Scientist: A phenylalanine juts from a helix at this site on our target, a HEPN domain-containing protein from a Candidatus Bathyarchaeota archaeon.

The target sequence is: MHNFEAANLYCEGSETKFMREESRWWIEDAKRCLAKAERYLELGFYEDCVFNCQQALEKLFKGLSIVLLRKRPDKTHNLAKLYKALEKHVALNEELRDFLSLISPYYFITRYPDIAMGLPGEIITKSFAVECIAKTRRVFDCFQKFI

The starting 94-residue minibinder is: MSEEFVKELEEMIDVVEDDAQTLQKRIEKSKDSKEKDKKEVESILEILKNLKKTVKTIPDKPEEAKILFRVAILLARIPFRIRRRRRRRRRRRR

Folding the sequences together gives this model.
């Protein structure tokens, strides 16, 4: 997990450079998570696919909070709340907004690996993972000019 | 270990609860609301309230925590299905 402590990042001049570098780390990490999700889908690891979709979006929005709002991202996994802060910059349609709420709790699946092993297959199906990847890509496309 | 895990599980349940509450407010403000949608959201919120109480009383029992996690994930899908159903109803009327 990638954590940044906001209080240690505020100082004149050097903070602007550090925040710019931090936003790049968040956004590049978001892209890596999406790539991992795609690879996990190909390999049939649908839980890991969906987890990485959630992580990709969380990291994208946290990086964009720095880029677009010039402020430290909230410490939350709630994608709908993270997006709400960005909505005036990029409008997502109702379907994609609903998707953010749907996928938000999936950050928990692999944080404690032993707990995830008991999930029913019908909860995390191939078709659900495919849908998650497709919608995650669409959200990335909507924010493309900032990344 | 168990204290951090309980906190993370509570946060996940809160995320699901926030979403269901948002949907509930939208349904209550809508003049085209169906009773089925209202009842389903009320049921989810009641179950989530009980889940949060159960999480706070869990001893260090990983298998029970897995059950609570599974229930929360299943509950998270219901608001999405309700929203999809409501969108389809709006489209058919046009």
């Amino acid at each position: 997990m990638h954590n940044f402590e906001a209080a240690n990042l505020y100082c004149e001049g050097s903070e602007t450079k550090f925040m710019r570098e931090e936003s790049r780390w968040w956004i590049e990490d978001a892209k890596r998570c999406l790539a991992k999700a795609e690879r996990y889908l190909e390999l049939g690891f649908y839980e890991d696919c969906v987890f990485n979709c959630q992580q990709a979006l969380e990291k994208l929005f946290k990086g964009l909070s720095i880029v677009l709002l010039r402020k430290r991202p909230d410490k939350t996994h709630n994608l709908a709340k993270l997006y709400k802060a960005l909505e005036k910059h990029v409008a997502l349609n109702e379907e994609l907004r609903d998707f953010l709420s749907l996928i938000s709790p999936y950050y928990f699946i692999t944080r404690y690996p032993d707990i995830a092993m008991g999930l029913p297959g019908e909860i995390i199906t191939k078709s659900f993972a495919v849908e998650c990847i497709a919608k995650t890509r669409r959200v990335f496309d909507c924010f493309q000019k900032f990344i | 270990m168990s204290e951090e895990f309980v906190k993370e599980l509570e946060e996940m349940i809160d995320v699901v609860e926030d979403d269901a509450q948002t949907l509930q407010k939208r349904i209550e403000k809508s003049k085209d609301s169906k009773e089925k949608d209202k009842k389903e959201v009320e049921s989810i919120l009641e179950i989530l309230k009980n889940l949060k109480k159960t999480v706070k009383t869990i001893p260090d029992k990983p298998e029970e925590a897995k059950i609570l996690f599974r229930v929360a994930i299943l509950l998270a899908r219901i608001p999405f299905r309700i929203r999809r159903r409501r969108r389809r109803r709006r489209r058919r009327r046009r």

Colleague: That is the target's Phe108, contacted by binder helices 1 and 3. Every structure and outcome here is computed, with no measurement behind it.

Scientist: Binder Glu8, in helix 1, touches the target's Phe108, pairs with its Arg111 and makes a backbone hydrogen bond to its Tyr107. What does E8F do?

Colleague: Computed binding holds about level, so the start remains the incumbent, our best design so far. The binder shifts, and the ring meets target His77, Asn78, Ser104, Pro105 and Phe108. That packing may offset the lost salt bridge.

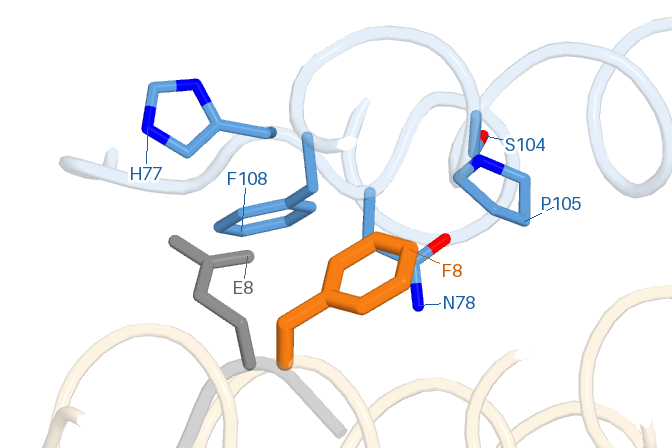
E8F, with the old side chain gray, the new orange, and target His77, Asn78, Ser104, Pro105 and Phe108 blue. The close-ups each come from a single predicted structure, whose polar contacts are dashed; the text goes by what most predictions agree on, which may be fewer bonds.

Scientist: In helix 3, Lys66 touches target Ile115, Arg77 holds Ile123 and Phe128, and Arg84 grazes Glu131. What about K66I+R77K+R84E?

Colleague: Computed binding goes down. No reliable pose emerges, so contacts cannot explain why.

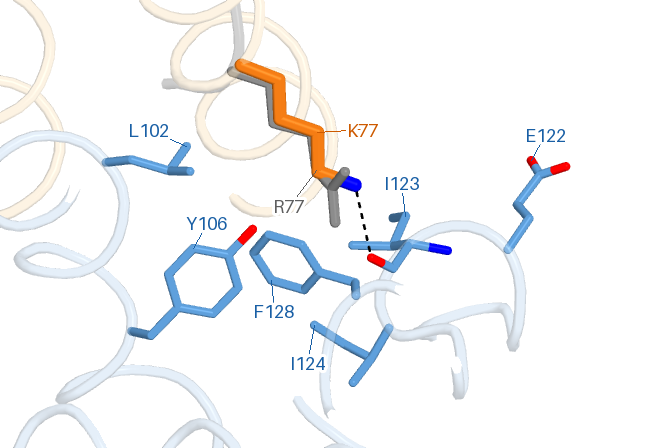
R77K beside target Tyr106, Ile123 and Phe128.

Scientist: R26H+F69L+R77W+R83Q also replaces Arg77. Arg26 grazes target Glu94 and Asp98, Phe69 covers Phe108 and nearby aliphatic residues, and Arg83 pairs with Asp98.

Colleague: This is predicted to diminish binding. Placement is again uncertain, and no single mutation can be blamed.

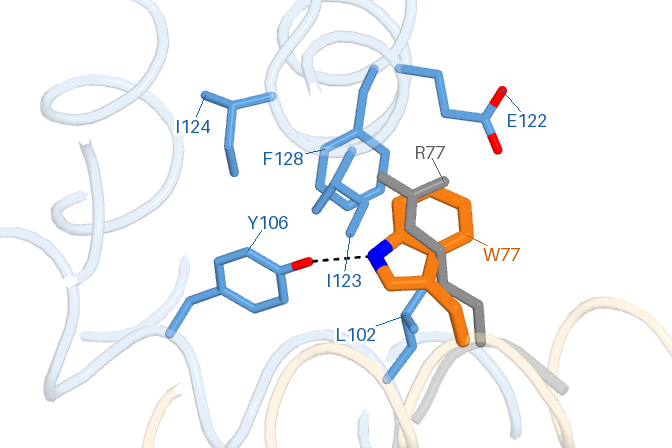
R77W beside target Tyr106, Ile123 and Phe128.

Scientist: And Q24K+A76N+R90E? Gln24 has no lasting partner, Ala76 brushes target Leu102 and Pro105, and Arg90 pairs with Glu94.

Colleague: Computed binding goes up sharply, making this the incumbent. Asn76 hydrogen-bonds to the target's Ser101 backbone and rests on Pro105, while Lys24 and Glu90 lack steady partners. An amide satisfying exposed backbone plausibly helps, though its effect is not isolated.

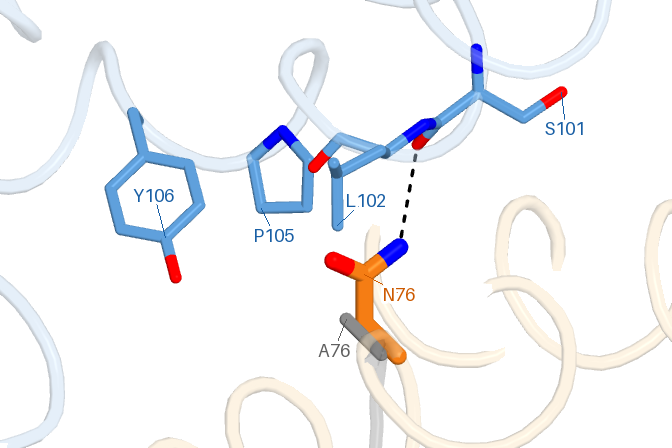
A76N near target Ser101, Leu102 and Pro105.

Scientist: Glu8 now hydrogen-bonds to target His77 and Tyr112 and pairs with Arg111. What if E8D shortens it?

Colleague: That is predicted to boost binding, and it carries forward. Asp8 keeps the Arg111 and Tyr112 bonds and touches Phe108. The shorter acid may seat helix 1 better, since the pose shifts and binder Glu11 and Val15 also reach Phe108.

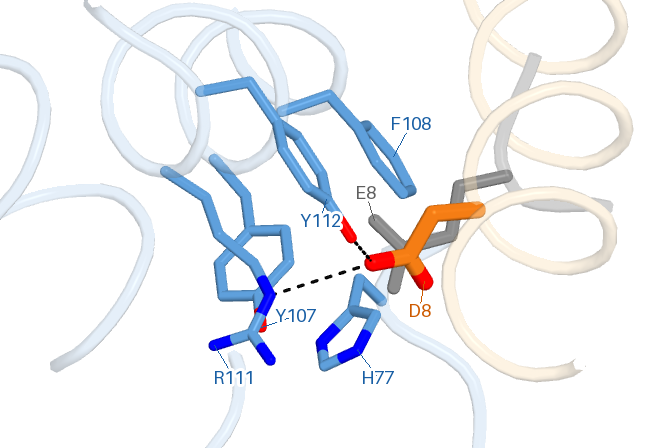
E8D near target Phe108, Arg111 and Tyr112.

Scientist: Lys66 leans on target Ile115. How does K66I fare alone?

Colleague: Computed binding goes down. Ile66 still touches Ile115, so the local contact doesn't explain it, though binder Arg70 loses a hydrogen bond to the target's backbone.

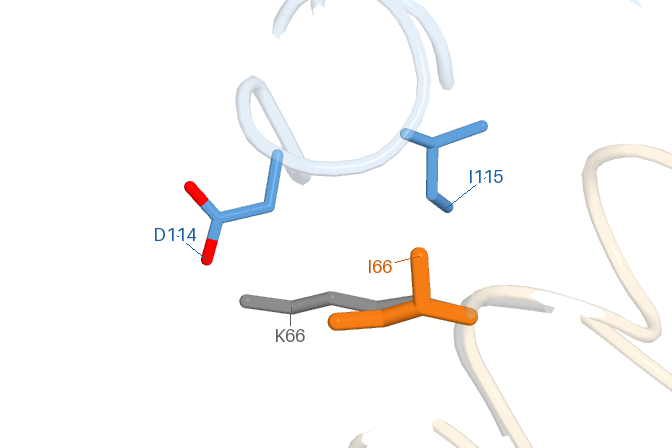
K66I beside target Asp114 and Ile115, with the old binder laid onto the new pose.

Scientist: Phe69 sits among target Phe108, Tyr112 and Ile115. What about F69V?

Colleague: It is predicted to diminish binding greatly. Valine reaches only Phe108, and the binder moves. This hydrophobic patch probably needs the ring's bulk to fill it.

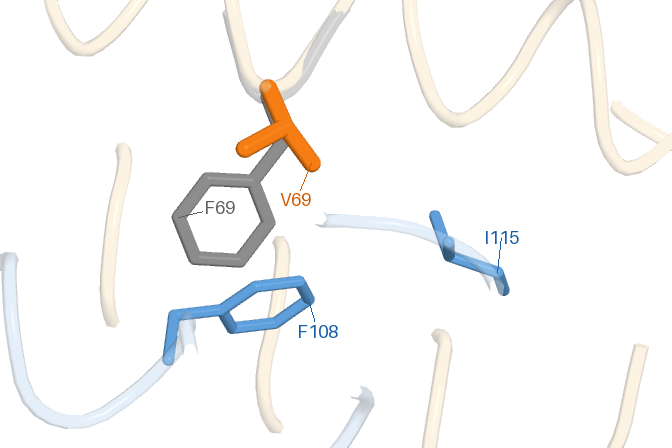
F69V beside target Phe108 and Ile115, with the old binder laid onto the new pose.

Scientist: Arg83 currently rests against target Leu102. And R83L?

Colleague: Down goes computed binding. The pose shifts, and Leu83 merely brushes target Asp98, an acid likely better suited to a long, positive side chain.

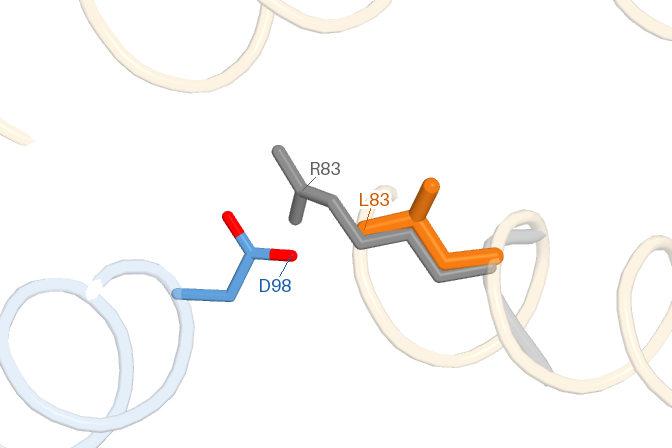
R83L beside target Asp98, with the old binder laid onto the new pose.

Scientist: Take E4Y+E11L+R26W. Glu4 pairs with target Arg111, Glu11 hydrogen-bonds to Thr76 and the His77 backbone, and Arg26 bridges to Glu94 and Asp98.

Colleague: Together they are predicted to diminish binding. Tyr4 and Leu11 only graze the target, and Trp26 finds no steady partner. Hydrophobic bulk seems a poor substitute for those polar bonds.

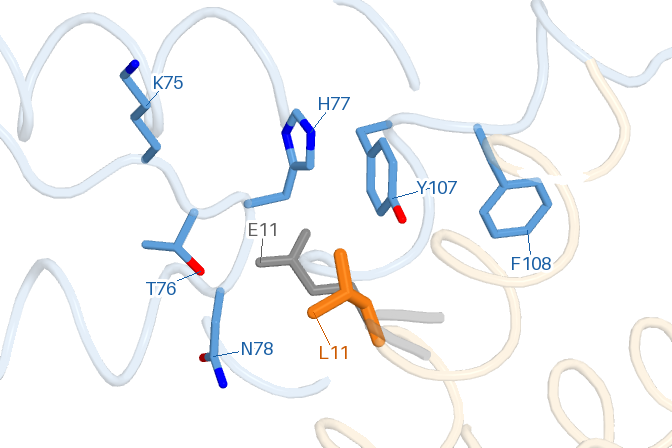
E11L near target Thr76, His77 and Tyr107.

Scientist: E11R+M12E+R26K+R81I changes Glu11 and Arg26 too. Met12 lies on target Pro105, Phe108 and Ile109, and Arg81 pairs with Glu122.

Colleague: Computed binding goes down steeply, with no dependable pose. Reversing one charge and pushing another into a hydrophobic patch could both hurt, but that is conjecture.

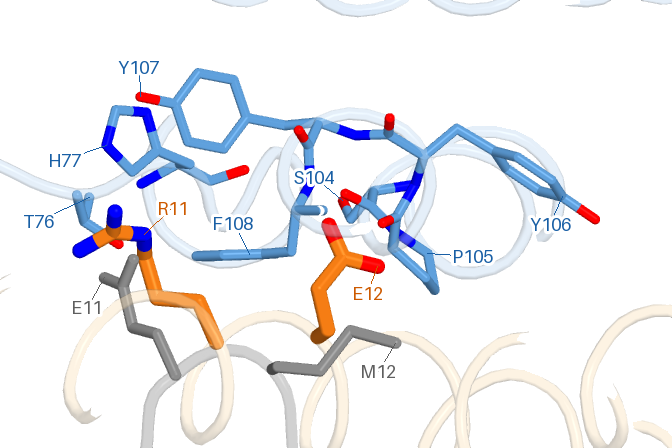
E11R+M12E near target Thr76, Pro105 and Phe108, with the variant laid onto the earlier pose.

Scientist: What about V15I+R70I+F80Y? Val15 touches target Asn78, Ser104, Pro105 and Phe108, Arg70 bonds to the Ile115 and Met117 backbones, and Phe80 meets Phe128.

Colleague: Computed binding goes up, giving a new incumbent. In a shifted pose, Ile15 keeps those partners except Phe108, and Ile70 lies on target Gly118 and Leu119. Tyr80 touches Asp98 and Leu102 and hydrogen-bonds to Glu131 and Lys135. Either the packing or the added hydroxyl could contribute.

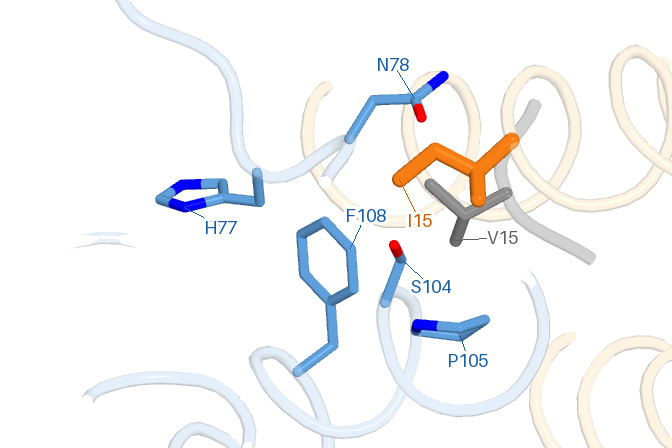
V15I near target Asn78, Ser104 and Pro105.

Scientist: Consider E4W+D8N+I70V+R83L. Glu4 and Asp8 both pair with target Arg111, Ile70 covers Gly118 and Leu119, and Arg83 pairs with Asp98.

Colleague: This is predicted to diminish binding severely. Trp4 rests on Arg111, Asn8 on Phe108, Val70 on Ile123 and Leu83 on Asp98, but the salt bridges at these positions vanish, which is probably costly.

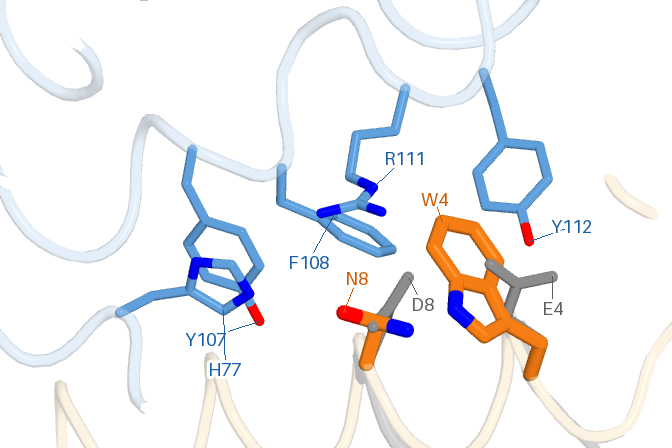
E4W+D8N near target Phe108, Arg111 and Tyr112.

Scientist: Met12 lies against target Pro105 and Phe108. And M12L?

Colleague: Computed binding is essentially unchanged, so methionine stays. Leucine keeps both partners, suggesting either hydrophobic side chain serves.

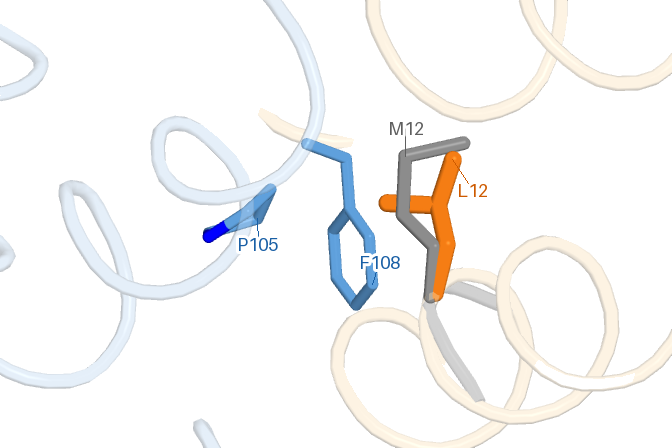
M12L beside target Pro105 and Phe108.

Scientist: What of D8Y+D18E+R26L+R84K? Asp8 bonds to target Arg111 and Tyr112, and Arg26 to Glu94 and Asp98. Asp18 grazes Asn78, and Arg84 grazes Glu131.

Colleague: Computed binding goes far down. No pose is trustworthy, so the removal of salt-bridging side chains is only a suspected cause.

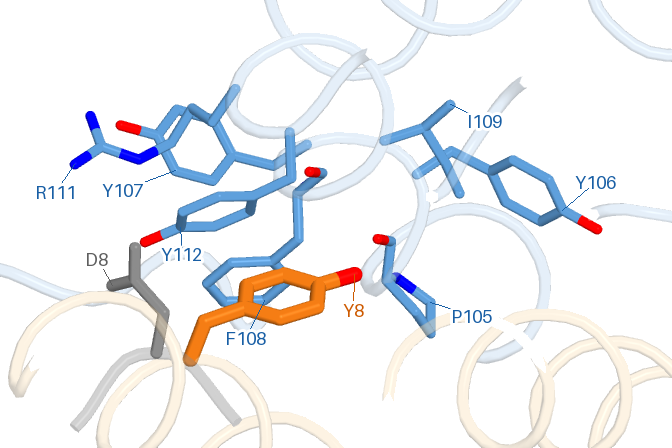
D8Y near target Phe108, Arg111 and Tyr112, with the variant laid onto the earlier pose.

Scientist: And F5M+D19F+I73M+P79L? Phe5 touches target Tyr112 and Ile115, Asp19 meets Ser101, Ile73 meets Leu119, and Pro79 has no regular partner.

Colleague: The set is predicted to boost binding and becomes the incumbent. Met5 keeps Tyr112, Phe19 adds Asp98, and Met73 extends to Pro105 and Tyr106. Leu79 makes no steady contact, but replacing proline may stabilize helix 3. The contributions cannot be separated.

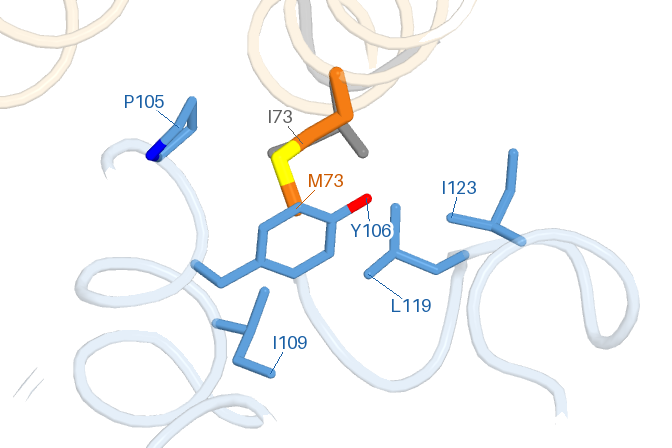
I73M near target Pro105, Tyr106 and Leu119.

Scientist: D8E+E11S+M73E+R87H replaces that Met73. Asp8 holds target Arg111 and Tyr112, Glu11 bonds to Thr76 and His77, and Arg87 skims Glu94.

Colleague: Here computed binding goes down. Glu8 keeps Arg111 but loses Tyr112, Ser11 touches only Phe108, and His87 has no steady partner. Glu73 hydrogen-bonds to Tyr106 but leaves Pro105 and Leu119. The lost bonds and packing probably outweigh that gain.

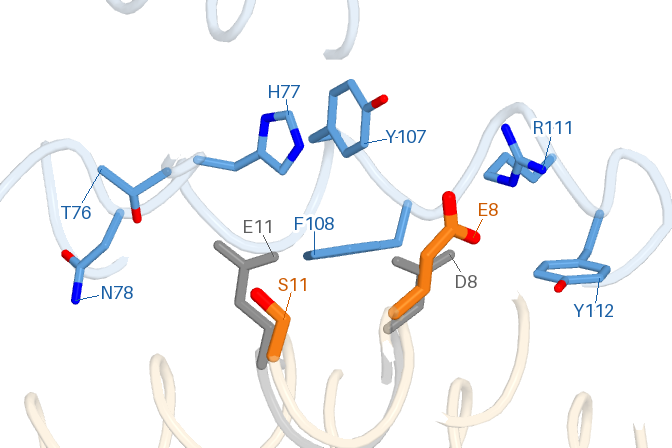
D8E+E11S near target Thr76, His77, Arg111 and Tyr112.

Scientist: Tyr80 touches target Asp98 and Leu102 and hydrogen-bonds to Lys135. What does Y80N do?

Colleague: Predicted binding hardly moves, and tyrosine stays. Asn80 retains only Leu102, so the ring and its hydrogen bond appear dispensable.

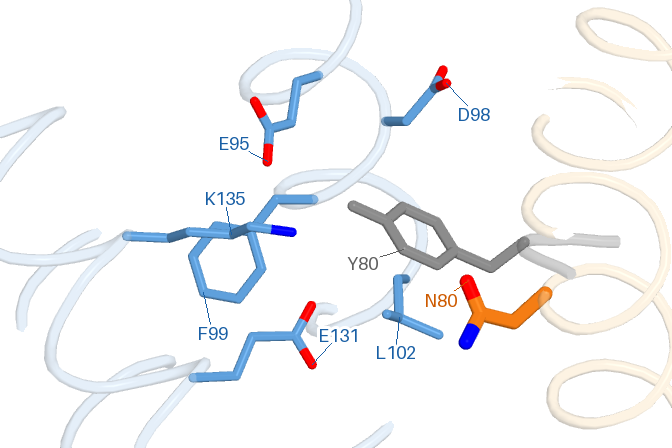
Y80N near target Asp98, Leu102 and Lys135.

Scientist: Glu4 pairs with target Arg111. And E4P?

Colleague: Computed binding stays about the same, and the incumbent stands. Pro4 only skims Arg111 and Tyr112. Perhaps binder Asp8 satisfies that arginine well enough, and proline is often tolerated near a helix's start.

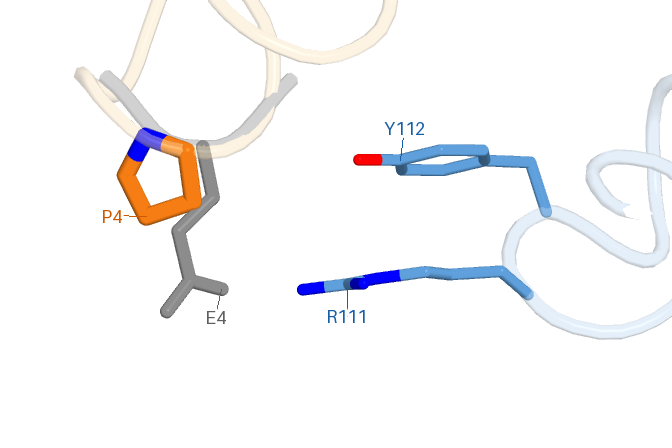
E4P beside target Arg111 and Tyr112.

Scientist: Which design is best overall?

Colleague: The one carrying F5M+E8D+V15I+D19F+Q24K+R70I+I73M+A76N+P79L+F80Y+R90E. Its computed binding is far above the start's, and its interface is confidently predicted.

Its sequence is: MSEEMVKDLEEMIDIVEDFAQTLKKRIEKSKDSKEKDKKEVESILEILKNLKKTVKTIPDKPEEAKILFIVAMLLNRILYRIRRRRRRRERRRR

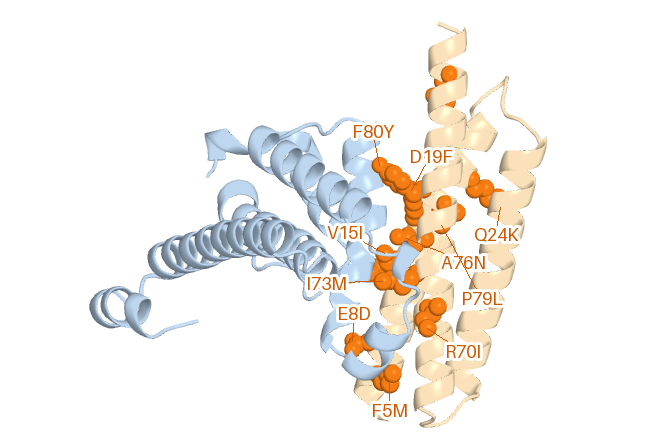
The final complex, with the target pale blue, the binder pale orange and side chains that differ from the start as orange spheres.

Scientist: So what does this target want from a binder?

Colleague: The predictions favor a hydrophobic center flanked by matched charges. Single mutations give the clearest evidence: a large ring at binder position 69 against target Phe108, Tyr112 and Ile115, a short acid at 8 for Arg111 and Tyr112, arginine over leucine at 83 near Asp98, and lysine over isoleucine at 66. Methionine or leucine suits 12, while 4 and 80 tolerate the replacements tried.

With less certainty, grouped mutations favor hydrophobic side chains at 15, 19, 70 and 73, Asn76 against the target's backbone, Glu11 for its Thr76 loop, and Arg26 for its Glu94 and Asp98. The predictions argue against shrinking Phe69, putting acids into the hydrophobic center at 12 or 73, and stripping several salt bridges at once.